# Mutations in an antibody Fv against peptidase inhibitor I78

The target was peptidase inhibitor I78 from Lysobacter: MAADAQTAATDTTTTGAADTTTTNSTVGGCNADAARSVVGQMASPDVIDQARLAAGAETARTLKPGQAVTMEFNGNRLNLDVDAGNTVTNVRCG

The starting Fv, numbered sequentially along its heavy (H:) and light (L:) chains, was: VH: QVQLQESGPGLVKPSETLSLTCTVSGFSDSNLVVHWVRQAPGKGLEWLGVINLKGSTKYNTPFTSRLTISVDTSKNQFSLKLSSVTAADTAVYYCARGGVSYMAHWGQGTLVTVSS VL: EIVLTQSPDFQSVTPKEKVTITCRASQSVEDYLHWYQQKPDQSPKLLIKHATTLVSGIPSRFSGSGSGTDFTLTINSLEAEDAATYYCQQTLSFPDTFGQGTKLEIK

Predicted structure:
Amino acid sequence: MAADAQTAATDTTTTGAADTTTTNSTVGGCNADAARSVVGQMASPDVIDQARLAAGAETARTLKPGQAVTMEFNGNRLNLDVDAGNTVTNVRCG
Amino acid sequence: QVQLQESGPGLVKPSETLSLTCTVSGFSDSNLVVHWVRQAPGKGLEWLGVINLKGSTKYNTPFTSRLTISVDTSKNQFSLKLSSVTAADTAVYYCARGGVSYMAHWGQGTLVTVSS
Amino acid sequence: EIVLTQSPDFQSVTPKEKVTITCRASQSVEDYLHWYQQKPDQSPKLLIKHATTLVSGIPSRFSGSGSGTDFTLTINSLEAEDAATYYCQQTLSFPDTFGQGTKLEIK
């Protein structure tokens, strides 16, 4: 019972799902803490996808050391910071 | 070893709520996600949505107002409710799982017919 | 939404011949493109993940190629049991989408 209501309420901030952008303050988009278990793993396509789904994000990308990042913020995207060996060092929404 | 089984009524009246359950056995993985996919007779596959073990969901756009996907982790059960059904909702409904978004394991499917 | 268009919709094929099925995405899906086989009255079965990776247990006559927007599923020496409908799926971004399907029949 609670899971049904919580699931519906959780998805409410993404009503329309496709292109509604919400703040990170409610339930919309991306929860990086839920994907923290991938830190320390190689960023294979499966690991990236696993992290995306765990975070509830719509998309995901890896970011290499020193990679330029613009002020573009996307609350529905998971960023996986990787080291030179392609190992995930951090996960964050944006 | 991993098995999924859909269950629910095969016949639903128009305007009522379609309610299905997917039971997942062989589950030992904390990164489980479950997808729901349907297929109208003679038609292709249509992705409905996905849920993780924390109850976070994503729904396909046409269904955001009518669809609720939920999880009861104590029973390893995932539920789908689709409100205000019409004949267009007649389909075989599948649940499918993986720790990823491609679906390595599928249930056998259950036909739901929407008819007066 | 990313639209996937398969070609052909239908093909009548002879055993032992090579068969190709294409999937075109309306925008790049990188390699987040997967292939499924569905036989009549059965659930879909995953064949190829991430465009090119053959799933364990799937016969080596199946292969996938492509990246970005253009993808191909190949069956090198068709067997009678390969008569089925084939679907591509993209998972780069929500909502996940499937191609419309390609039905293969044996002549």
């Amino acid at each position: 019972m609670a899971a049904d209501a919580q699931t519906a309420a959780t998805d409410t901030t993404t009503t329309g799902a496709a292109d509604t952008t919400t703040t990170n303050s409610t339930v919309g988009g991306c929860n990086a803490d839920a994907a923290r278990s991938v830190v320390g793993q190689m960023a294979s396509p499966d690991v990236i996808d696993q992290a995306r789904l765990a975070a509830g994000a719509e998309t995901a990308r890896t970011l290499k050391p020193g990679q330029a990042v613009t002020m573009e913020f996307n609350g529905n995207r998971l960023n996986l910071d990787v080291d030179a060996g392609n190992t995930v060092t951090n996960v964050r929404c944006g | 070893q991993v098995q999924l089984q859909e269950s629910g009524p095969g016949l639903v009246k128009p305007s009522e709520t379609l309610s299905l359950t997917c039971t997942v056995s062989g589950f030992s993985d904390s990164n489980l996600v479950v997808h729901w996919v349907r297929q109208a007779p003679g038609k292709g596959l249509e992705w409905l949505g996905v849920i993780n073990l924390k109850g976070s969901t994503k729904y396909n756009t046409p269904f955001t107002s009518r669809l609720t996907i939920s999880v009861d982790t104590s029973k390893n059960q995932f539920s789908l409710k689709l409100s205000s059904v019409t004949a267009a909702d007649t389909a075989v409904y599948y649940c499918a799982r993986g720790g990823v978004s491609y679906m390595a394991h599928w249930g056998q499917g259950t036909l739901v017919t929407v008819s007066s | 939404e990313i639209v996937l268009t398969q070609s052909p919709d239908f093909q009548s094929v002879t055993p032992k011949e090579k068969v190709t099925i294409t999937c075109r995405a309306s925008q790049s899906v990188e390699d987040y493109l997967h292939w499924y086989q569905q036989k009549p009255d059965q659930s879909p079965k995953l064949l190829i993940k991430h465009a090119t990776t053959l799933v364990s247990g799937i016969p080596s006559r199946f292969s996938g190629s492509g990246s970005g927007t253009d993808f191909t599923l190949t069956i090198n020496s068709l067997e009678a049991e390969d008569a089925a409908t084939y679907y591509c799926q993209q998972t780069l971004s929500f909502p996940d989408t499937f191609g419309q399907g390609t039905k293969l029949e044996i002549k």

Every structure and binding effect described here was computed, and none was measured.

## L:T91D

The first candidate put aspartate in place of L:Thr91, a CDR-L3 residue whose backbone hydrogen-bonded to target Arg52. Its predicted affinity was far lower than that of the starting design, which remained the baseline. No reliable binding pose emerged. A carboxylate beside an arginine might look attractive, but target Asp49 was also nearby and may have repelled it.

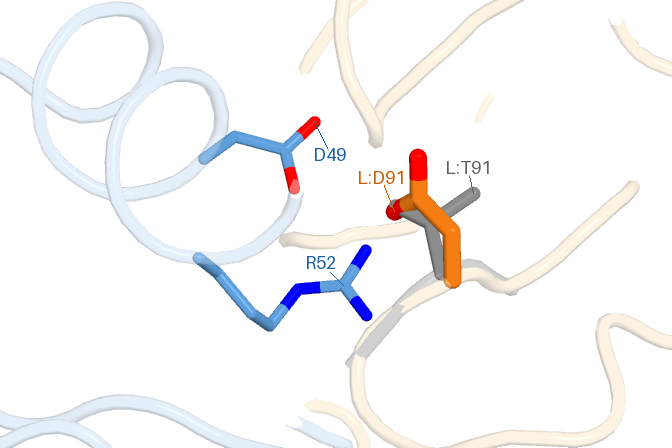
L:T91D laid onto the earlier pose, with the old side chain gray, the new one orange, and target Asp49 and Arg52 blue. Dashes in these pictures mark polar contacts in a single prediction; only those that persist from model to model count as bonds in the text.

## L:T91S

Serine at the same position kept the hydroxyl and dropped the methyl group of the threonine facing target Arg52. With L:T91S swapped in, the Fv ended up a stronger predicted binder and became the baseline. The backbone hydrogen bond to Arg52 persisted in a different pose, so the smaller, uncharged residue perhaps let the loop settle more comfortably.

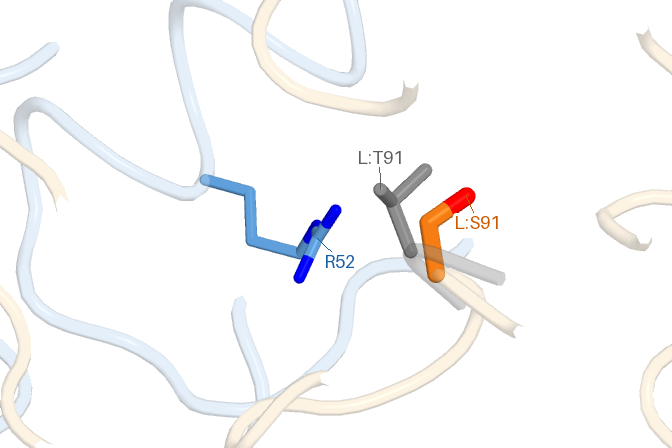
L:T91S beside target Arg52.

## L:S93H

Further along CDR-L3, histidine replaced L:Ser93, which only grazed target Arg52, Glu58 and Thr59. As far as modelled binding went, L:S93H was highly detrimental, and it was dropped. The Fv could not be placed with confidence, possibly because the ring needed more room than this spot offered.

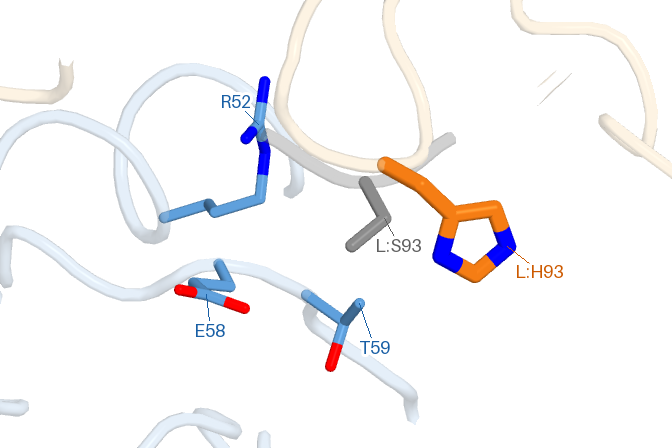
L:S93H with target Arg52, Glu58 and Thr59.

## L:F94W

L:Phe94, changed here to tryptophan, lay against target Arg52, Leu53 and Glu58 and shared a main-chain hydrogen bond with Glu58. When L:F94W was introduced into the baseline, predicted binding declined sharply, so phenylalanine stayed. There was no convincing pose to inspect, but the larger indole may have been unable to fit while the two backbones remained paired.

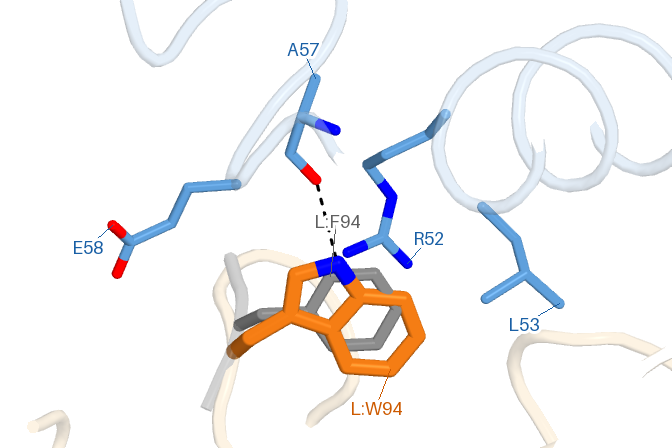
L:F94W among target Arg52, Leu53, Ala57 and Glu58.

## H:S101T

In CDR-H3, this mutation added a methyl group to H:Ser101, which hydrogen-bonded to target Asp49. The candidate's computed affinity fell far below the baseline's, and it was set aside with its pose uncertain. Threonine still offered a hydroxyl, which suggested that branching so close to the backbone was the difficulty.

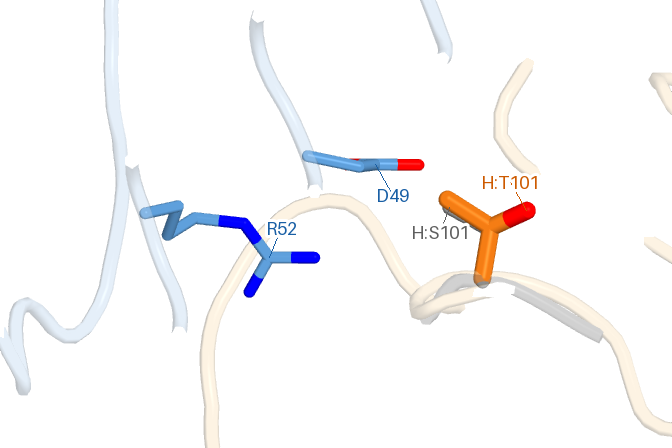
H:S101T laid onto the earlier pose, near target Asp49 and Arg52.

## H:N31L

H:Asn31 in CDR-H1 rested against target Gln50 and was exchanged for leucine. The swap left the Fv a weaker binder in the prediction, and asparagine was kept. Leucine still met Gln50, in a shifted pose. An amide was plausibly a better neighbour for glutamine than a hydrocarbon, although the contacts alone did not explain the loss.

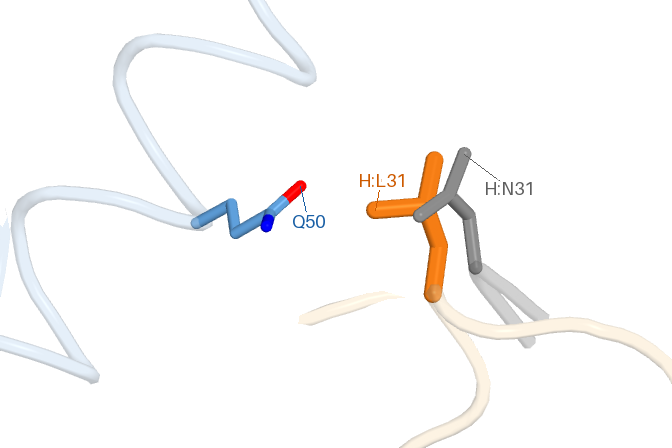
H:N31L next to target Gln50.

## H:S101I

Isoleucine was next tried in place of H:Ser101, the hydrogen-bond partner of target Asp49. For predicted binding, H:S101I was severely detrimental, and serine stayed. No trustworthy pose was obtained. Isoleucine is branched like threonine and also lacks a hydroxyl, so it probably crowded the carboxylate while giving it no side-chain partner.

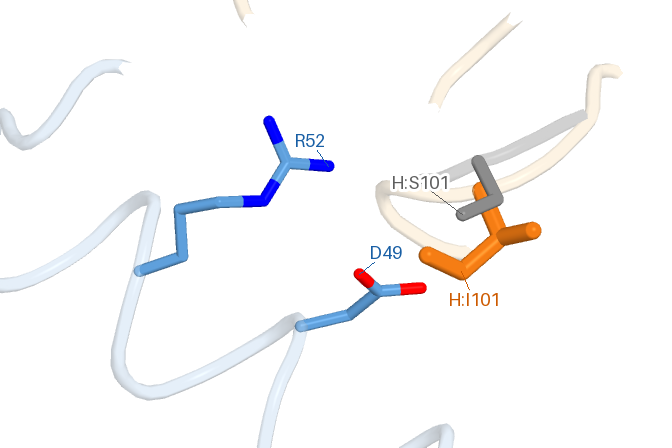
H:S101I laid onto the earlier pose, with target Asp49 and Arg52.

## L:L92W

This candidate placed tryptophan at L:Leu92 in CDR-L3, whose backbone hydrogen-bonded to target Thr59. When the mutation was introduced, modelled binding held roughly steady, and the baseline was unchanged. The pose shifted and the hydrogen bond disappeared, leaving the tryptophan skimming target Arg52, Glu58, Thr59 and Ala60. These glancing contacts may have just offset the loss.

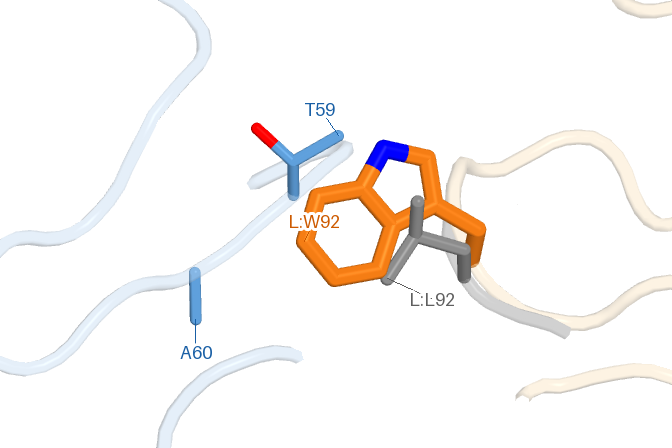
L:L92W near target Thr59 and Ala60.

## L:L92F

Phenylalanine offered a smaller aromatic replacement for L:Leu92, with its backbone link to target Thr59. The candidate's predicted affinity was higher than the baseline's, and L:L92F was carried forward alongside L:T91S. In a shifted pose, packing against Thr59 took the place of the hydrogen bond. A phenyl ring seemed to suit the threonine's small nonpolar surface better than leucine or tryptophan had.

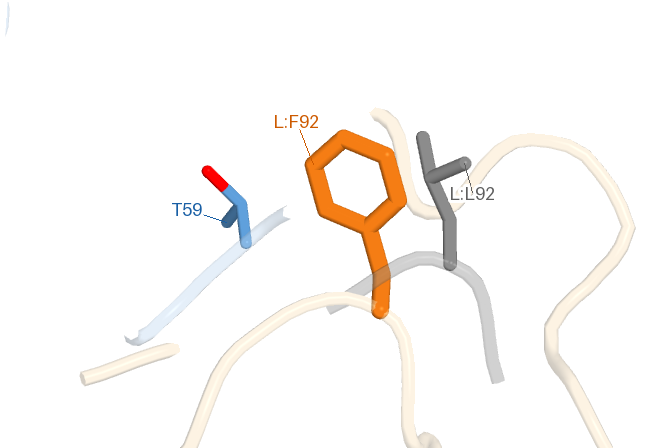
L:L92F beside target Thr59.

## H:S56A

Alanine removed the hydroxyl of H:Ser56, a CDR-H2 residue lying against target Leu53. With H:S56A swapped in, the Fv was expected to bind more strongly, and this candidate became the baseline. The pose moved, but the contact with Leu53 remained. A plain methyl group was probably a better match for leucine than a hydroxyl, which is costly to pull out of water.

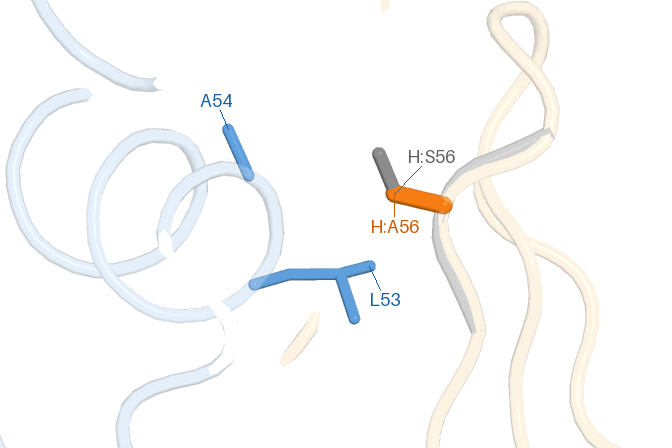
H:S56A with target Leu53 and Ala54, the old binder laid onto the new pose.

## L:S93A

The same trimming was applied to L:Ser93, which brushed target Arg52, Glu58 and Thr59. As far as computed binding went, L:S93A was essentially neutral, and serine was retained. Despite a shift in pose, alanine touched the same residues just as lightly, implying that the hydroxyl contributed little.

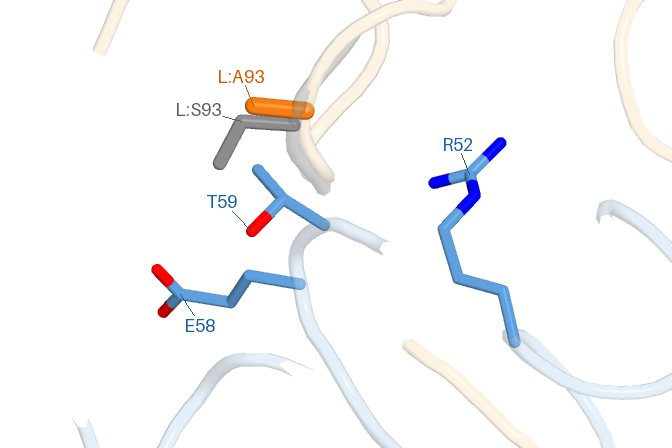
L:S93A near target Arg52, Glu58 and Thr59.

## H:F27M

Methionine replaced H:Phe27, a CDR-H1 residue with no consistent target contact. On introducing H:F27M, predicted binding stayed about where it was, and the mutation was not kept. The pose shifted, but methionine made no lasting contact either. Away from the interface, one hydrophobic residue could apparently stand in for another.

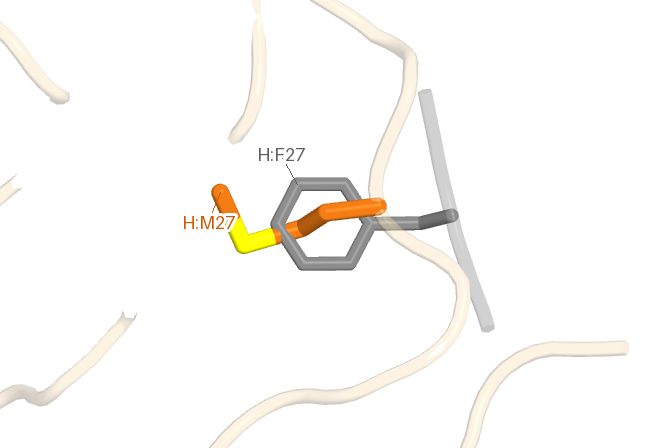
H:F27M with the old binder laid onto the new pose and no target residue close enough to draw.

## L:S93W

This candidate put tryptophan at L:Ser93, in light contact with target Arg52, Glu58 and Thr59. Its modelled affinity was much lower than the baseline's, and it was discarded. In the shifted pose, tryptophan packed against Thr59, while L:Phe92 lost its own packing there and gained a backbone hydrogen bond to that residue. The indole appeared to have displaced its neighbour, consistent with a position that tolerated alanine but not histidine.

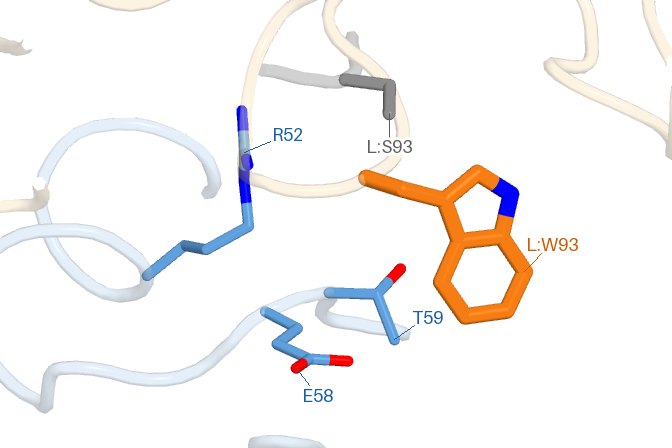
L:S93W alongside target Arg52, Glu58 and Thr59.

## H:K58R

Arginine replaced H:Lys58 in CDR-H2, which lay across target Leu53 and Gly56 and hydrogen-bonded to the Gly56 backbone. The swap produced a far weaker predicted binder, so lysine stayed. In a shifted pose, arginine kept the hydrogen bond and formed a salt bridge with target Glu58, while H:Val100 gained contact with target Gln50. The lysine's packing against Leu53 and Gly56 was gone, however, and may have been worth more than these additions.

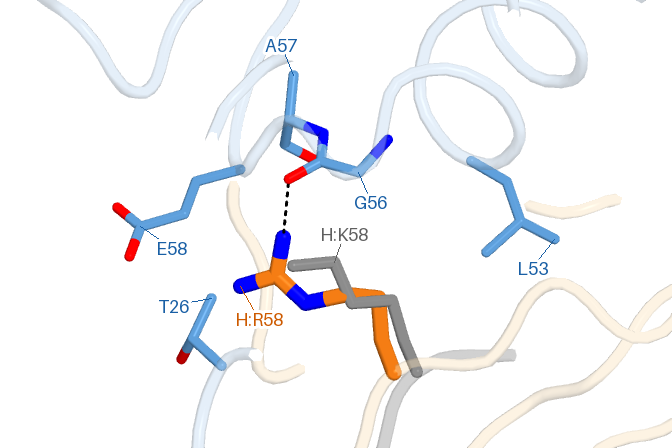
H:K58R with target Thr26, Leu53, Gly56, Ala57 and Glu58.

## H:K58T

Threonine shortened the side chain of H:Lys58, which had reached target Leu53 and Gly56, and removed its charge. For predicted binding, H:K58T was detrimental, and the baseline stood. Threonine scarcely reached Leu53 and lost the hydrogen bond to Gly56. As the pose shifted, target Gln50 gained a hydrogen bond to the H:Asn31 backbone and packing from H:Val100, but these apparently could not replace the lysine's contacts.

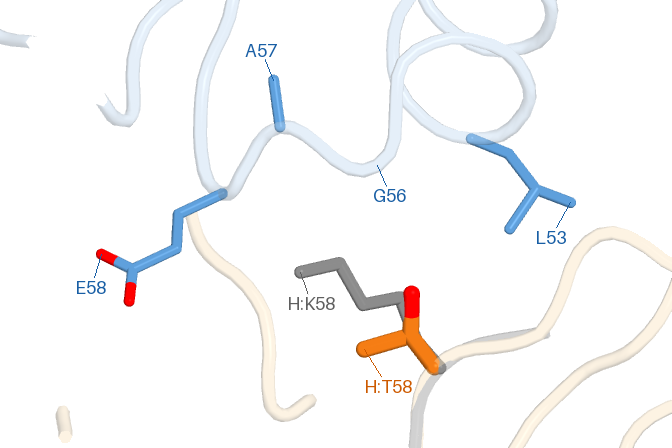
H:K58T near target Leu53, Gly56, Ala57 and Glu58.

## L:F92H

Histidine was substituted for L:Phe92, which rested on target Thr59. When L:F92H entered the baseline, computed binding declined steeply, and phenylalanine was kept. Histidine made only faint contact with target Arg52, Glu58 and Thr59. Its smaller, more polar ring presumably could not reproduce the phenyl packing.

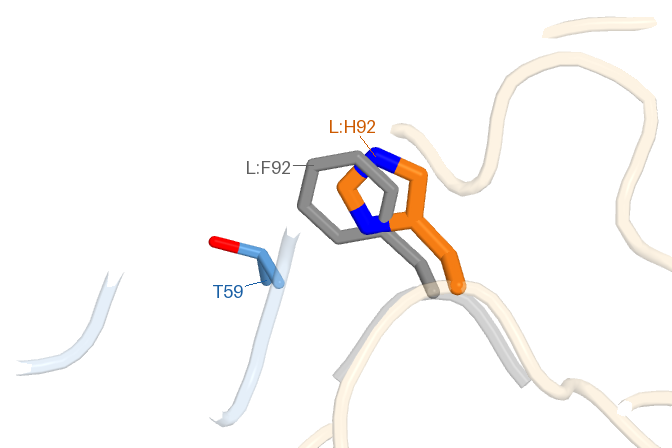
L:F92H beside target Thr59.

## L:T91S+L:L92F+H:S56A

The best design overall combined these three mutations: VH: QVQLQESGPGLVKPSETLSLTCTVSGFSDSNLVVHWVRQAPGKGLEWLGVINLKGATKYNTPFTSRLTISVDTSKNQFSLKLSSVTAADTAVYYCARGGVSYMAHWGQGTLVTVSS VL: EIVLTQSPDFQSVTPKEKVTITCRASQSVEDYLHWYQQKPDQSPKLLIKHATTLVSGIPSRFSGSGSGTDFTLTINSLEAEDAATYYCQQSFSFPDTFGQGTKLEIK

It was predicted to bind far better than the starting Fv, although its interface was modelled with only moderate confidence.

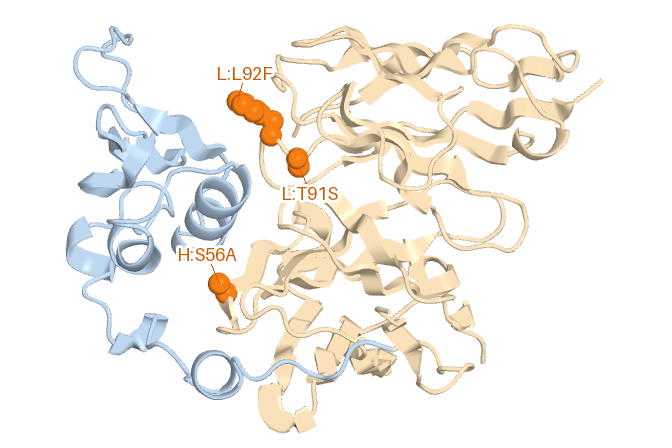
The whole final complex, with the target pale blue, the Fv pale orange and the side chains changed by L:T91S+L:L92F+H:S56A as orange spheres.

The modelled interface centred on Leu53 in the target's helix, surrounded by H:Val50, H:Asn52, H:Ala56, H:Lys58, H:Val100 and L:Phe94. Here the predictions favored a small nonpolar residue at H:56, lysine at H:58 to cover Leu53 and reach the target Gly56 backbone, and phenylalanine at L:94, its main chain paired with target Glu58. They preferred serine at both H:101 and L:91, bonded to target Asp49 and Arg52 respectively, the latter through the Fv backbone. Target Thr59 was best matched by phenylalanine at L:92, with serine or alanine next door at L:93.

The predictions argued against branched side chains at H:101, aspartate at L:91, histidine at L:92, bulky rings at L:93, tryptophan at L:94 and leucine at H:31. They also disfavored threonine or arginine at H:58, even though arginine added a salt bridge. Overall, they favored close nonpolar packing around target Leu53 and Thr59, with small, uncharged side chains facing Asp49 and Arg52.